Researcher: A tryptophan on a short helix stands out at this site on the target, a DUF4926 domain-containing protein from Rhodocyclales. The binder is a nanobody, numbered sequentially rather than by an antibody scheme.

Target: MKTLEVVATLCDYPEWHIGRSETGTVVEVLDGDHVLVEFAHRTGIAYATVPMPIGELIQLKDTPAAPSEWGDA

Starting binder: QVQLVESGGGLVQAGGSLRLSCAASGSTFSTLWMGWYRQAPGKQRDFLAVILDSGGTDYADSVKGRFTISRDNAKNTAYLQMNSLKVEDTAVYYCAAFDFGGRLRQYWGQGTQVTVSS

Predicted complex (target, then binder):
């Protein structure tokens, strides 16, 4: 994952009032397995910025890529 | 099951410095990631800094160069050194802990008030 990528959560996070499939933006890559994700209201006001494991996120793209980009053999 | 207690807040003049402390108990501190957030009245809670269990750090752009997060695993304590304070830094400052041992778990302290006067 890279900065400015849009991601969605795979789990609920009640502590942040973030539900499953909530979308956020990667604002920093922290290490090989974690990123800092910013969640904002539709108005653009951020309500949470959370270090998250990459395994609890899915990357969203503007255009679906060929299957090989999704880790297909 | 992790308890966090912040201290070191208070009144300081603009341009001054404060060091906040966050004492942790109830879990293995050395495996936790520690963070600092702040919230001014009527505003959302803002991310400031995070320190990884490895000692790696990251900062919000608004505080880079002025604030430094650190940890002392022997004392189960994280710190936030705040320099060149501005009136807009006035807020309640919260310590956070992040446990990645399973699905992400998050813990919060009660907050400590920092007031920066002109």
């Amino acid at each position: 994952m890279k900065t400015l990528e849009v991601v969605a959560t795979l789990c609920d996070y009640p502590e942040w009032h973030i539900g499953r499939s909530e979308t956020g933006t990667v604002v920093e890559v922290l290490d090989g397995d974690h990123v800092l994700v910013e969640f904002a209201h539709r108005t653009g006001i951020a309500y949470a910025t959370v270090p998250m494991p990459i395994g609890e996120l899915i990357q969203l793209k503007d255009t679906p890529a060929a299957p090989s980009e999704w880790g297909d053999a | 099951q992790v308890q966090l207690v912040e201290s070191g807040g208070g009144l300081v003049q603009a341009g001054g410095s404060l060091r906040l402390s966050c004492a942790a108990s109830g879990s293995t501190f050395s495996t936790l990631w520690m963070g600092w957030y702040r919230q001014a009245p009527g505003k959302q809670r803002d991310f400031l800094a995070v320190i990884l269990d490895s000692g790696g750090t990251d900062y919000a752009d608004s505080v880079k160069g002025r604030f430094t997060i650190s940890r002392d695993n022997a004392k189960n304590t994280a710190y936030l050194q705040m320099n060149s304070l501005k009136v807009e830094d006035t807020a309640v400052y919260y310590c956070a802990a992040f446990d990645f041992g399973g699905r992400l778990r998050q813990y919060w302290g009660q907050g400590t008030q920092v007031t920066v006067s002109s």

Modeller: That tryptophan is the target's W16, met by the binder's Y37, Q106 and W108. Nearby, target strands present L30, H34 and P51. All structures and binding changes here are computed predictions, not observations.

Researcher: In the first round, which way does affinity move with W33Q+F98R?

Modeller: Sharply downward, by prediction. The binder's W33, in CDR1, covers the target's L30, D31, H34 and P51, while F98, in CDR3, rests on P51. The variant has no reliable placement, perhaps because polar side chains suit this largely nonpolar patch poorly.

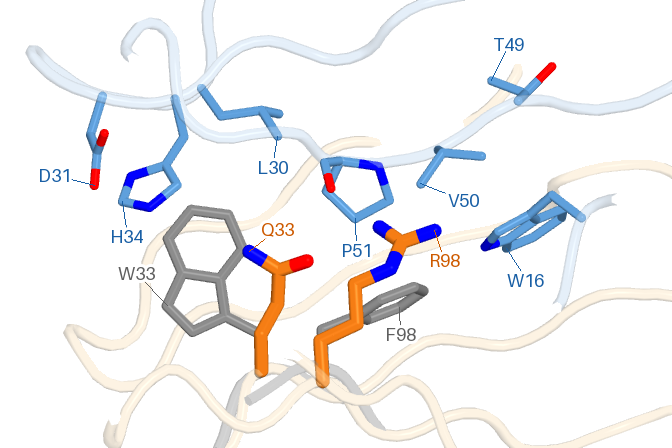
W33Q+F98R overlaid on the earlier pose near target H34 and P51, with old side chains gray, new ones orange and target residues blue. These views use one predicted model apiece and draw its polar contacts as dashes; the description keeps to bonds found in a majority of the models.

Researcher: Could F98L+G102D boost binding?

Modeller: No, it likely reduces it greatly, and the pose is uncertain. Leucine replaces the ring against target P51. Aspartate replaces a CDR3 glycine that grazes target E56, so charge repulsion may contribute.

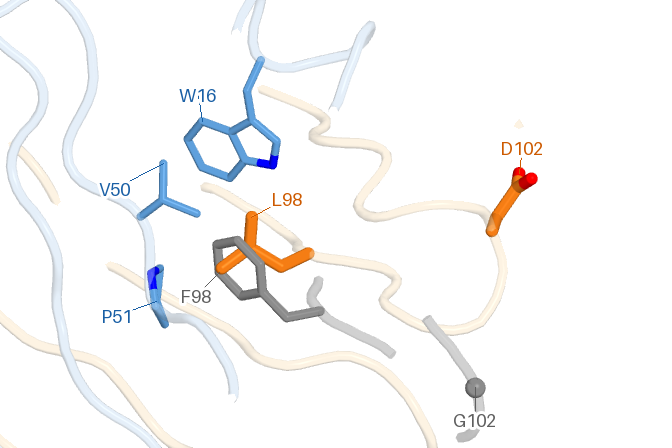
F98L+G102D with target W16, V50 and P51.

Researcher: How would binding shift with D58Y+Q106A?

Modeller: It would probably strengthen greatly. In CDR2, D58 sits near the target's similarly charged E28; tyrosine removes that repulsion and still touches E28 and L30. In CDR3, A106 gives up glutamine's hydrogen bond to target W16 but stays against it, and bonds to E15 through backbone. The binder's W108 also gains a bond to E15's backbone. Either swap could be responsible, and both enter the baseline, our best design so far.

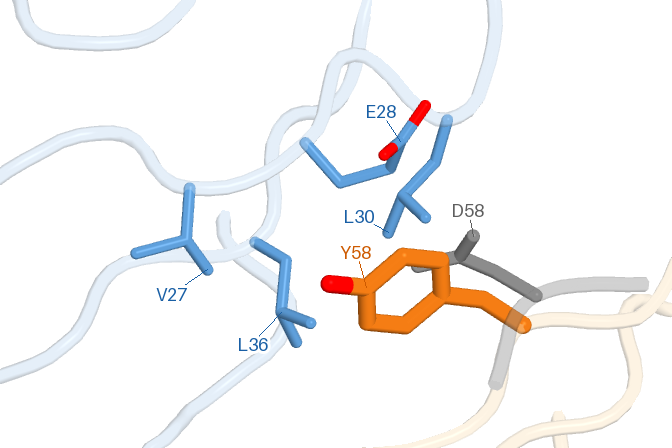
D58Y beside target E28 and L30.

Researcher: Weaker or stronger with F100S+R103K, both in CDR3?

Modeller: Much weaker, as modelled. F100 spreads over the target's H34, P51, M52 and P53, whereas serine only brushes H34. Lysine loosens R103's contact with target C11. Losing the ring's broad surface plausibly hurts.

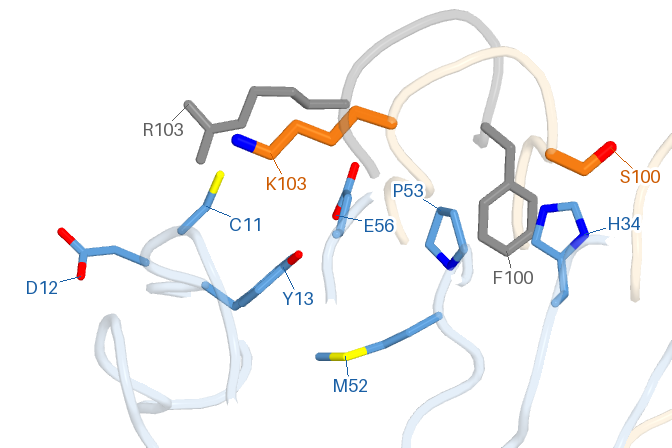
F100S+R103K near target C11, H34 and P53.

Researcher: Is F98M+G101S an upgrade over the baseline?

Modeller: Yes, a predicted upgrade. Methionine touches target W16 and P51, just as phenylalanine does in the baseline, and neither residue at 101 makes steady contact. A flexible side chain may fit better, but the contacts don't explain the gain. Both swaps carry forward.

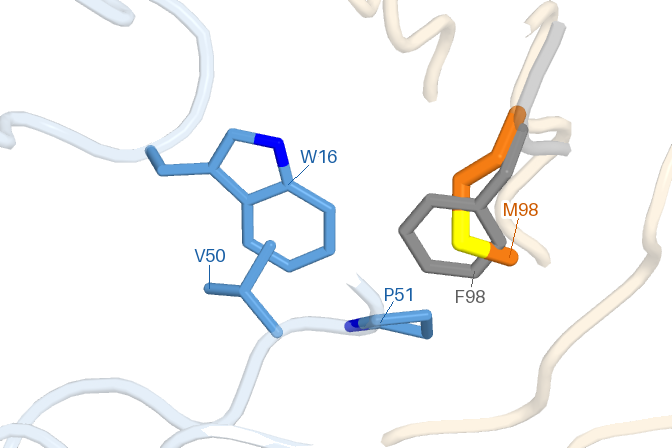
F98M beside target W16 and P51.

Researcher: Say we engineer in L52Q+L104D. Gain, loss or no real change?

Modeller: A large predicted loss. Glutamine turns a glancing CDR2 contact into a hydrogen bond with target D31. However, L104 in CDR3 lies against target Y13 and P53, with a backbone bond to E56, and aspartate keeps none of this. The binder's R103 also loses C11 and D12. A negative charge probably suits this greasy, acid-edged spot badly.

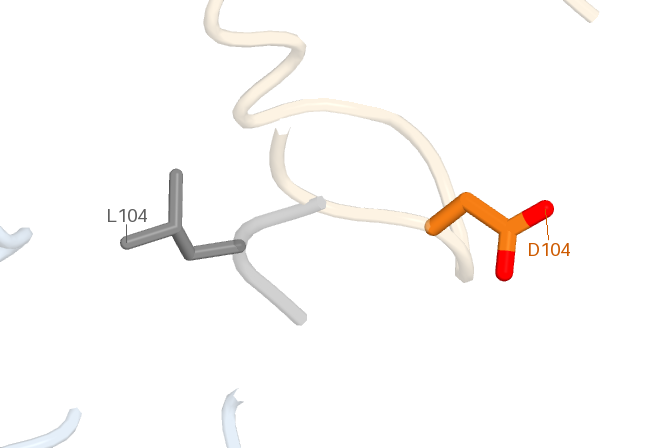
L104D, with the old binder overlaid on the new pose and no target residue close enough to draw.

Researcher: Where does affinity go with W33Q+Y58F?

Modeller: Far down, by prediction, with no dependable pose. Position 58 sheds only a hydroxyl near target E28 and L30. I suspect the larger change, removing W33's broad ring, though neither is isolated.

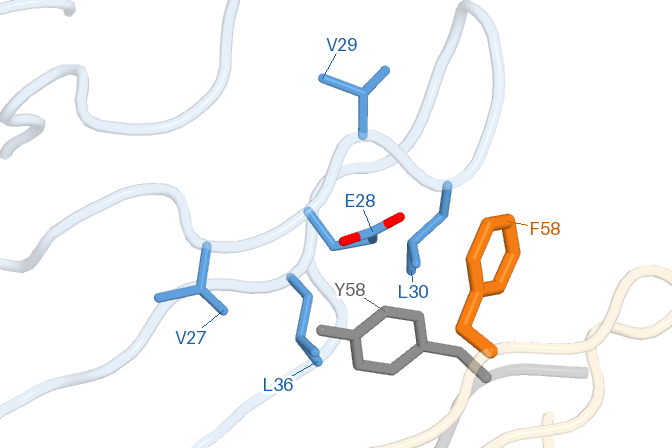
Y58F beside target E28 and L30.

Researcher: Could F100D+R103Y improve binding?

Modeller: No, it likely cuts it sharply. Aspartate hydrogen-bonds to target H34 but abandons P51 and P53. Tyrosine reaches target Y13, giving up arginine's contacts with C11 and E56 and its bond to D12's backbone. The new contacts seem poor compensation.

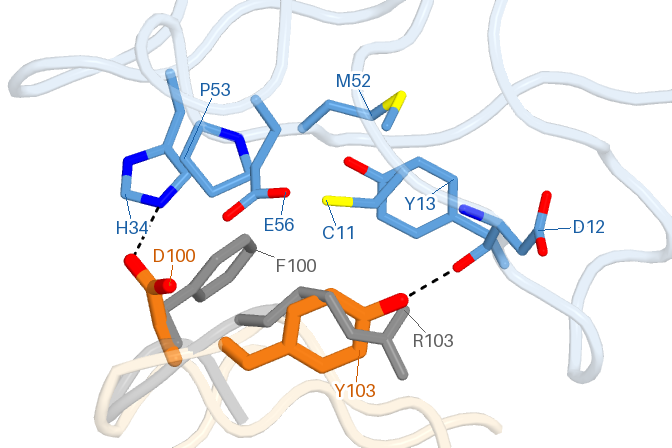
R103Y+F100D near target D12, Y13 and H34.

Researcher: How would binding respond to V50I+R103K?

Modeller: It would probably not shift. Isoleucine in CDR2 firms up a faint contact with target P51. Lysine keeps the positive charge, C11 and the D12 backbone bond, trading E56 for Y13. Its apparent tolerance here suggests F100S drove the earlier F100S+R103K loss. The baseline stays.

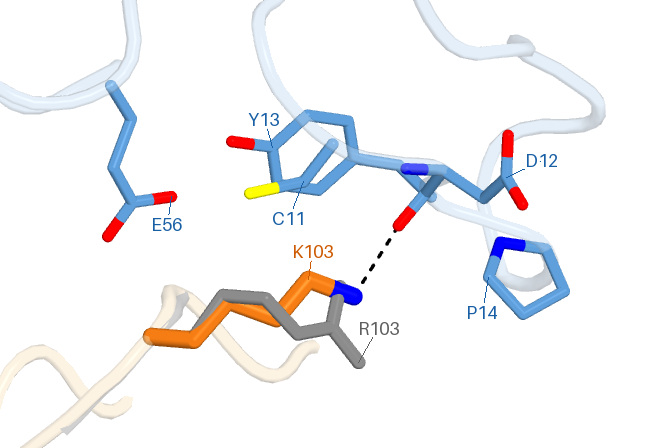
R103K beside target C11, D12 and Y13.

Researcher: Is the binder weaker or stronger with Y58W+L104F?

Modeller: Weaker, the model says. Tryptophan keeps target E28 and L30. Phenylalanine retains Y13 and P53 and adds W16, V50 and M52, but the backbone bond to E56 goes. The binder's R103 also loses C11, and A106 loses E15. Extra bulk may push the loop out of place.

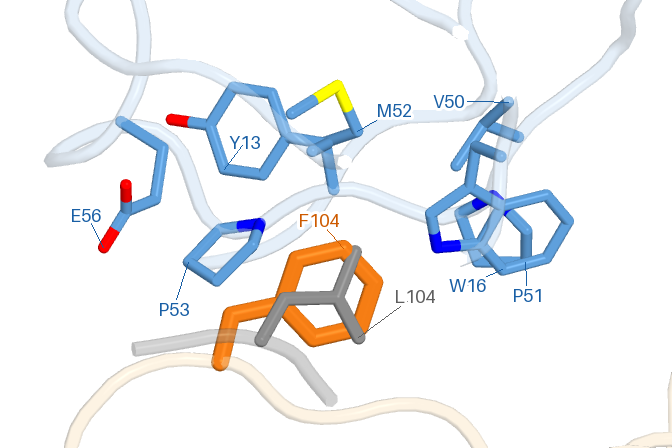
L104F among target Y13, W16 and P53.

Researcher: Does W33S+V50I upgrade the baseline?

Modeller: No, it's a steep predicted downgrade. Isoleucine again meets target P51, but serine loses all of W33's contacts, and hydrogen bonds to target H41, E56 and E15 disappear. Since V50I appeared in a neutral pair, the missing tryptophan is the likelier cause.

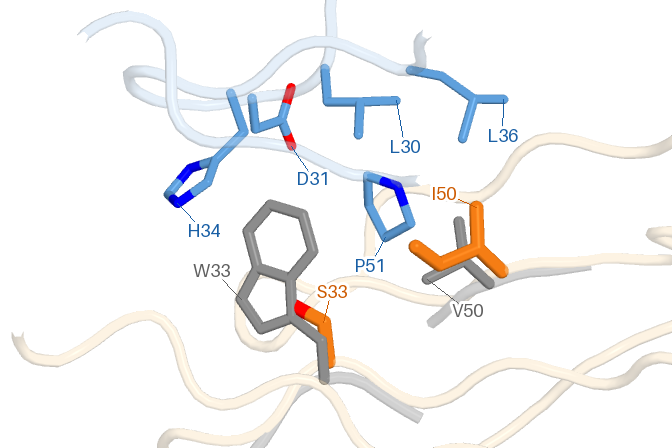
W33S+V50I near target L30, H34 and P51.

Researcher: Gain, loss or no change with F100L+R105I?

Modeller: A heavy predicted loss, without a trustworthy pose. Leucine removes the ring lying on target H34, P51 and P53, while isoleucine cannot make the salt bridge from CDR3's R105 to target E15. Either could matter.

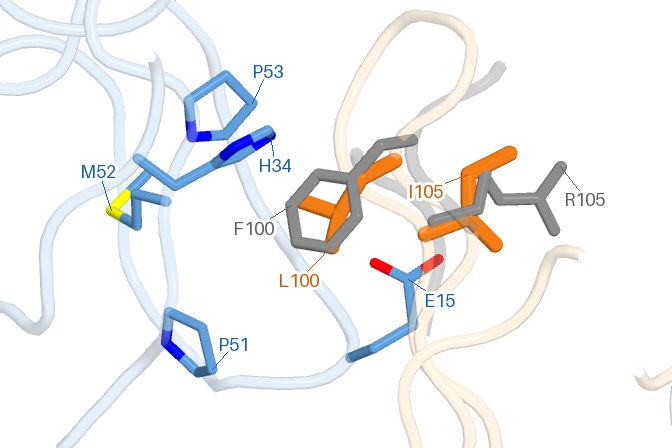
F100L+R105I near target E15, H34 and P51.

Researcher: Which direction does F100Y+R103S take affinity?

Modeller: Steeply downward, in the prediction. Tyrosine keeps target P51 and P53 and bonds to P51's backbone, but loses H34. Serine, probably too short, drops all of R103's contacts. The backbone bonds from the binder's L104 and A106 go too.

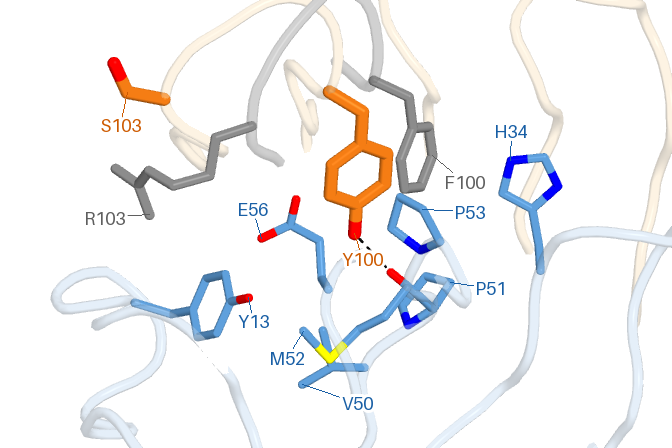
F100Y+R103S near target H34, P51 and E56.

Researcher: Might R103Y+A106V boost binding?

Modeller: No, it likely reduces it greatly. This time tyrosine finds no steady partner. Valine still touches target E15 and W16 but loses the backbone bond to E15, and the binder's L104 loses its bond to E56. Both bulkier shapes may disturb the loop.

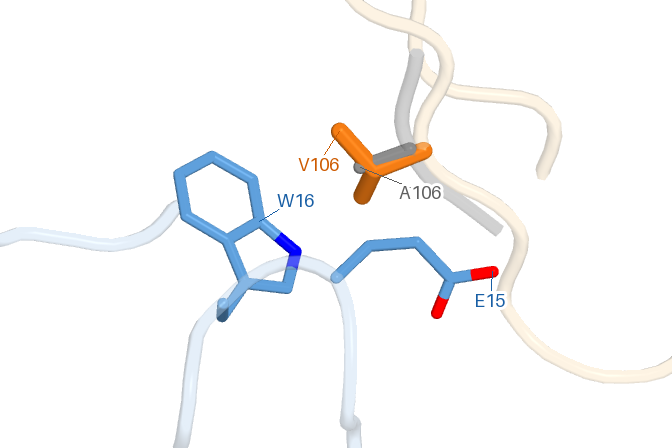
A106V beside target E15 and W16.

Researcher: What would Y58M+L104R do to binding?

Modeller: It would likely weaken it greatly. Methionine keeps target E28 and L30 and adds V35. Arginine leaves Y13, P53 and E56 for a salt bridge with E15. The binder shifts, pulling W33 off L30 and D31, and Y37 off W16. Either charge at 104 seems a poor substitute for leucine.

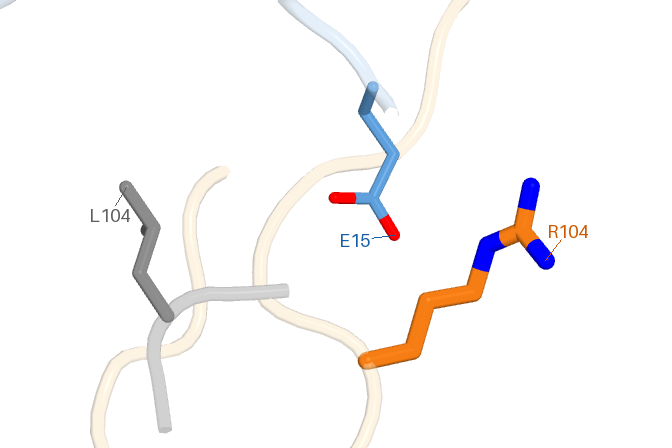
L104R near target E15, with the old binder overlaid on the new pose.

Researcher: Stronger or weaker with Y58P+F100Y?

Modeller: Predicted to be much weaker. Proline keeps target L30 but loses E28, and may strain the binder's backbone. Tyrosine preserves F100's contacts and again bonds to P51's backbone, while A106 loses its bond to E15. Proline is a plausible culprit, but both pairs containing F100Y fare badly.

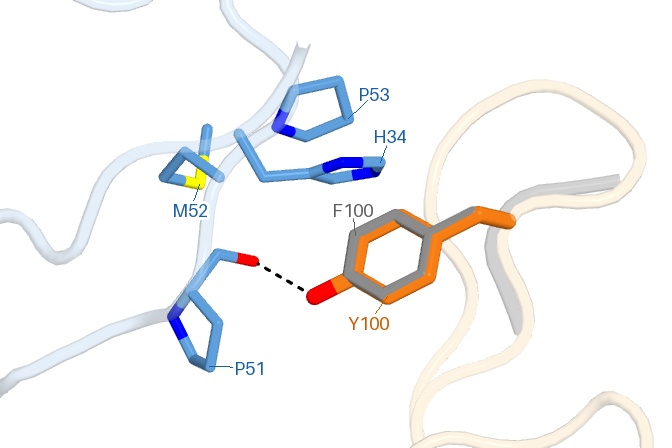
F100Y beside target H34, P51 and P53.

Researcher: Is L52Y+L104I an upgrade?

Modeller: No, a major predicted downgrade, with the pose unresolved. Tyrosine adds bulk near target L30 and D31, and isoleucine moves the side chain's branch point beside Y13 and P53. Shape may matter, but there are no reliable contacts to judge by.

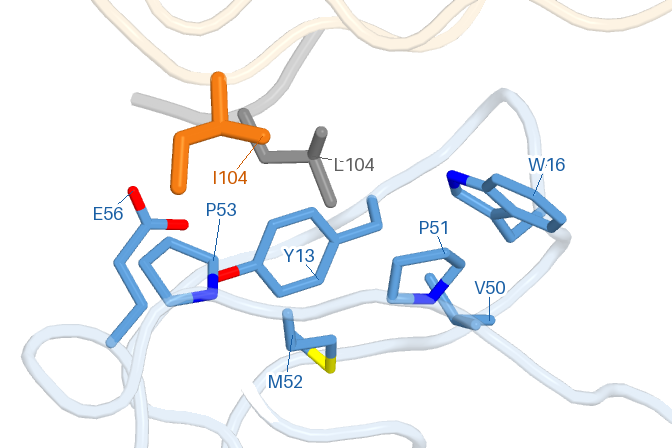
L104I overlaid on the earlier pose near target Y13 and P53.

Researcher: Suppose we introduce L52V+F100G. Gain, loss or neither?

Modeller: A large computed loss, and no convincing placement. Valine trims a side chain that only skims target L30 and D31. Glycine strips away the ring covering H34, P51 and P53, which probably costs more.

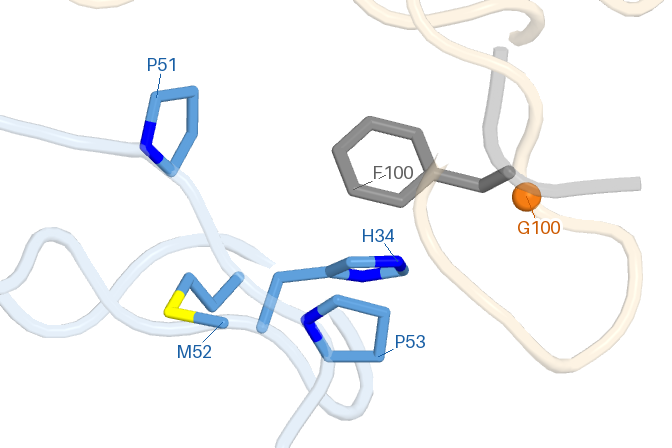
F100G near target H34, P51 and P53.

Researcher: How does affinity move with W33F+L52Y?

Modeller: Far downward, as predicted. Of W33's target partners, phenylalanine keeps only H34. Tyrosine touches L30 and bonds to its backbone, but the binder's backbone bonds to E56 and E15 vanish. A smaller aromatic apparently cannot span this patch, though L52Y may share the blame.

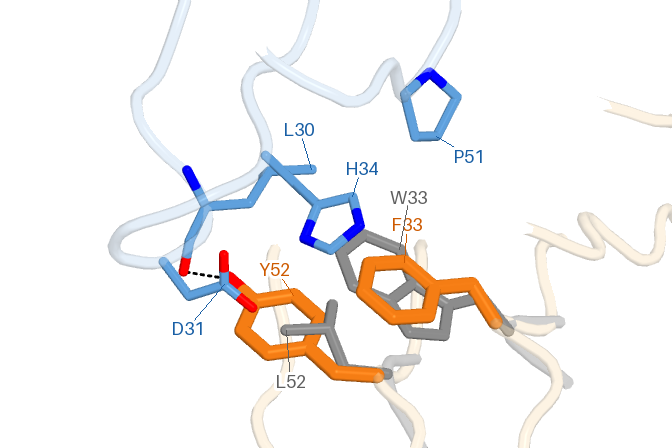
W33F+L52Y near target L30, H34 and P51.

Researcher: Which design comes out best overall?

Modeller: The one carrying D58Y+F98M+G101S+Q106A, with a confidently modelled interface and far better predicted binding than the start.

Final binder: QVQLVESGGGLVQAGGSLRLSCAASGSTFSTLWMGWYRQAPGKQRDFLAVILDSGGTYYADSVKGRFTISRDNAKNTAYLQMNSLKVEDTAVYYCAAMDFSGRLRAYWGQGTQVTVSS

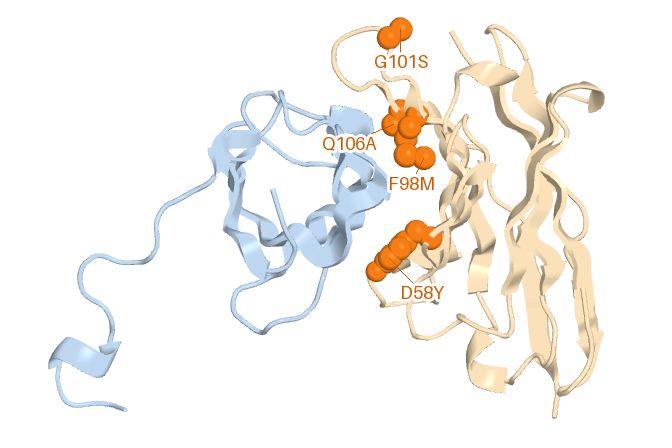
The final complex, with the target pale blue, the binder pale orange and the changed side chains as orange spheres.

Researcher: What does this target want from a binder?

Modeller: Swaps came in pairs, so individual preferences are inferences. The predictions favor broad aromatics, W33 and F100, over the target's H34 and P51, with methionine at 98 against W16 and P51. They favor uncharged tyrosine at 58 beside target E28, and a small residue at 106 by E15 and W16.

In CDR3 they also favor a long positive side chain at 103, leucine at 104 against target Y13 and P53, and R105 paired with E15. The framework's Y37, Q44, F47 and W108 provide further contacts, though none is varied here.

The predictions argue against shrinking the aromatics at 33 and 100, placing an acid beside target E28, or putting charge or extra bulk at 104. A new hydrogen bond does not appear to repay lost nonpolar contact or the loss of CDR3's backbone bonds to E15 and E56.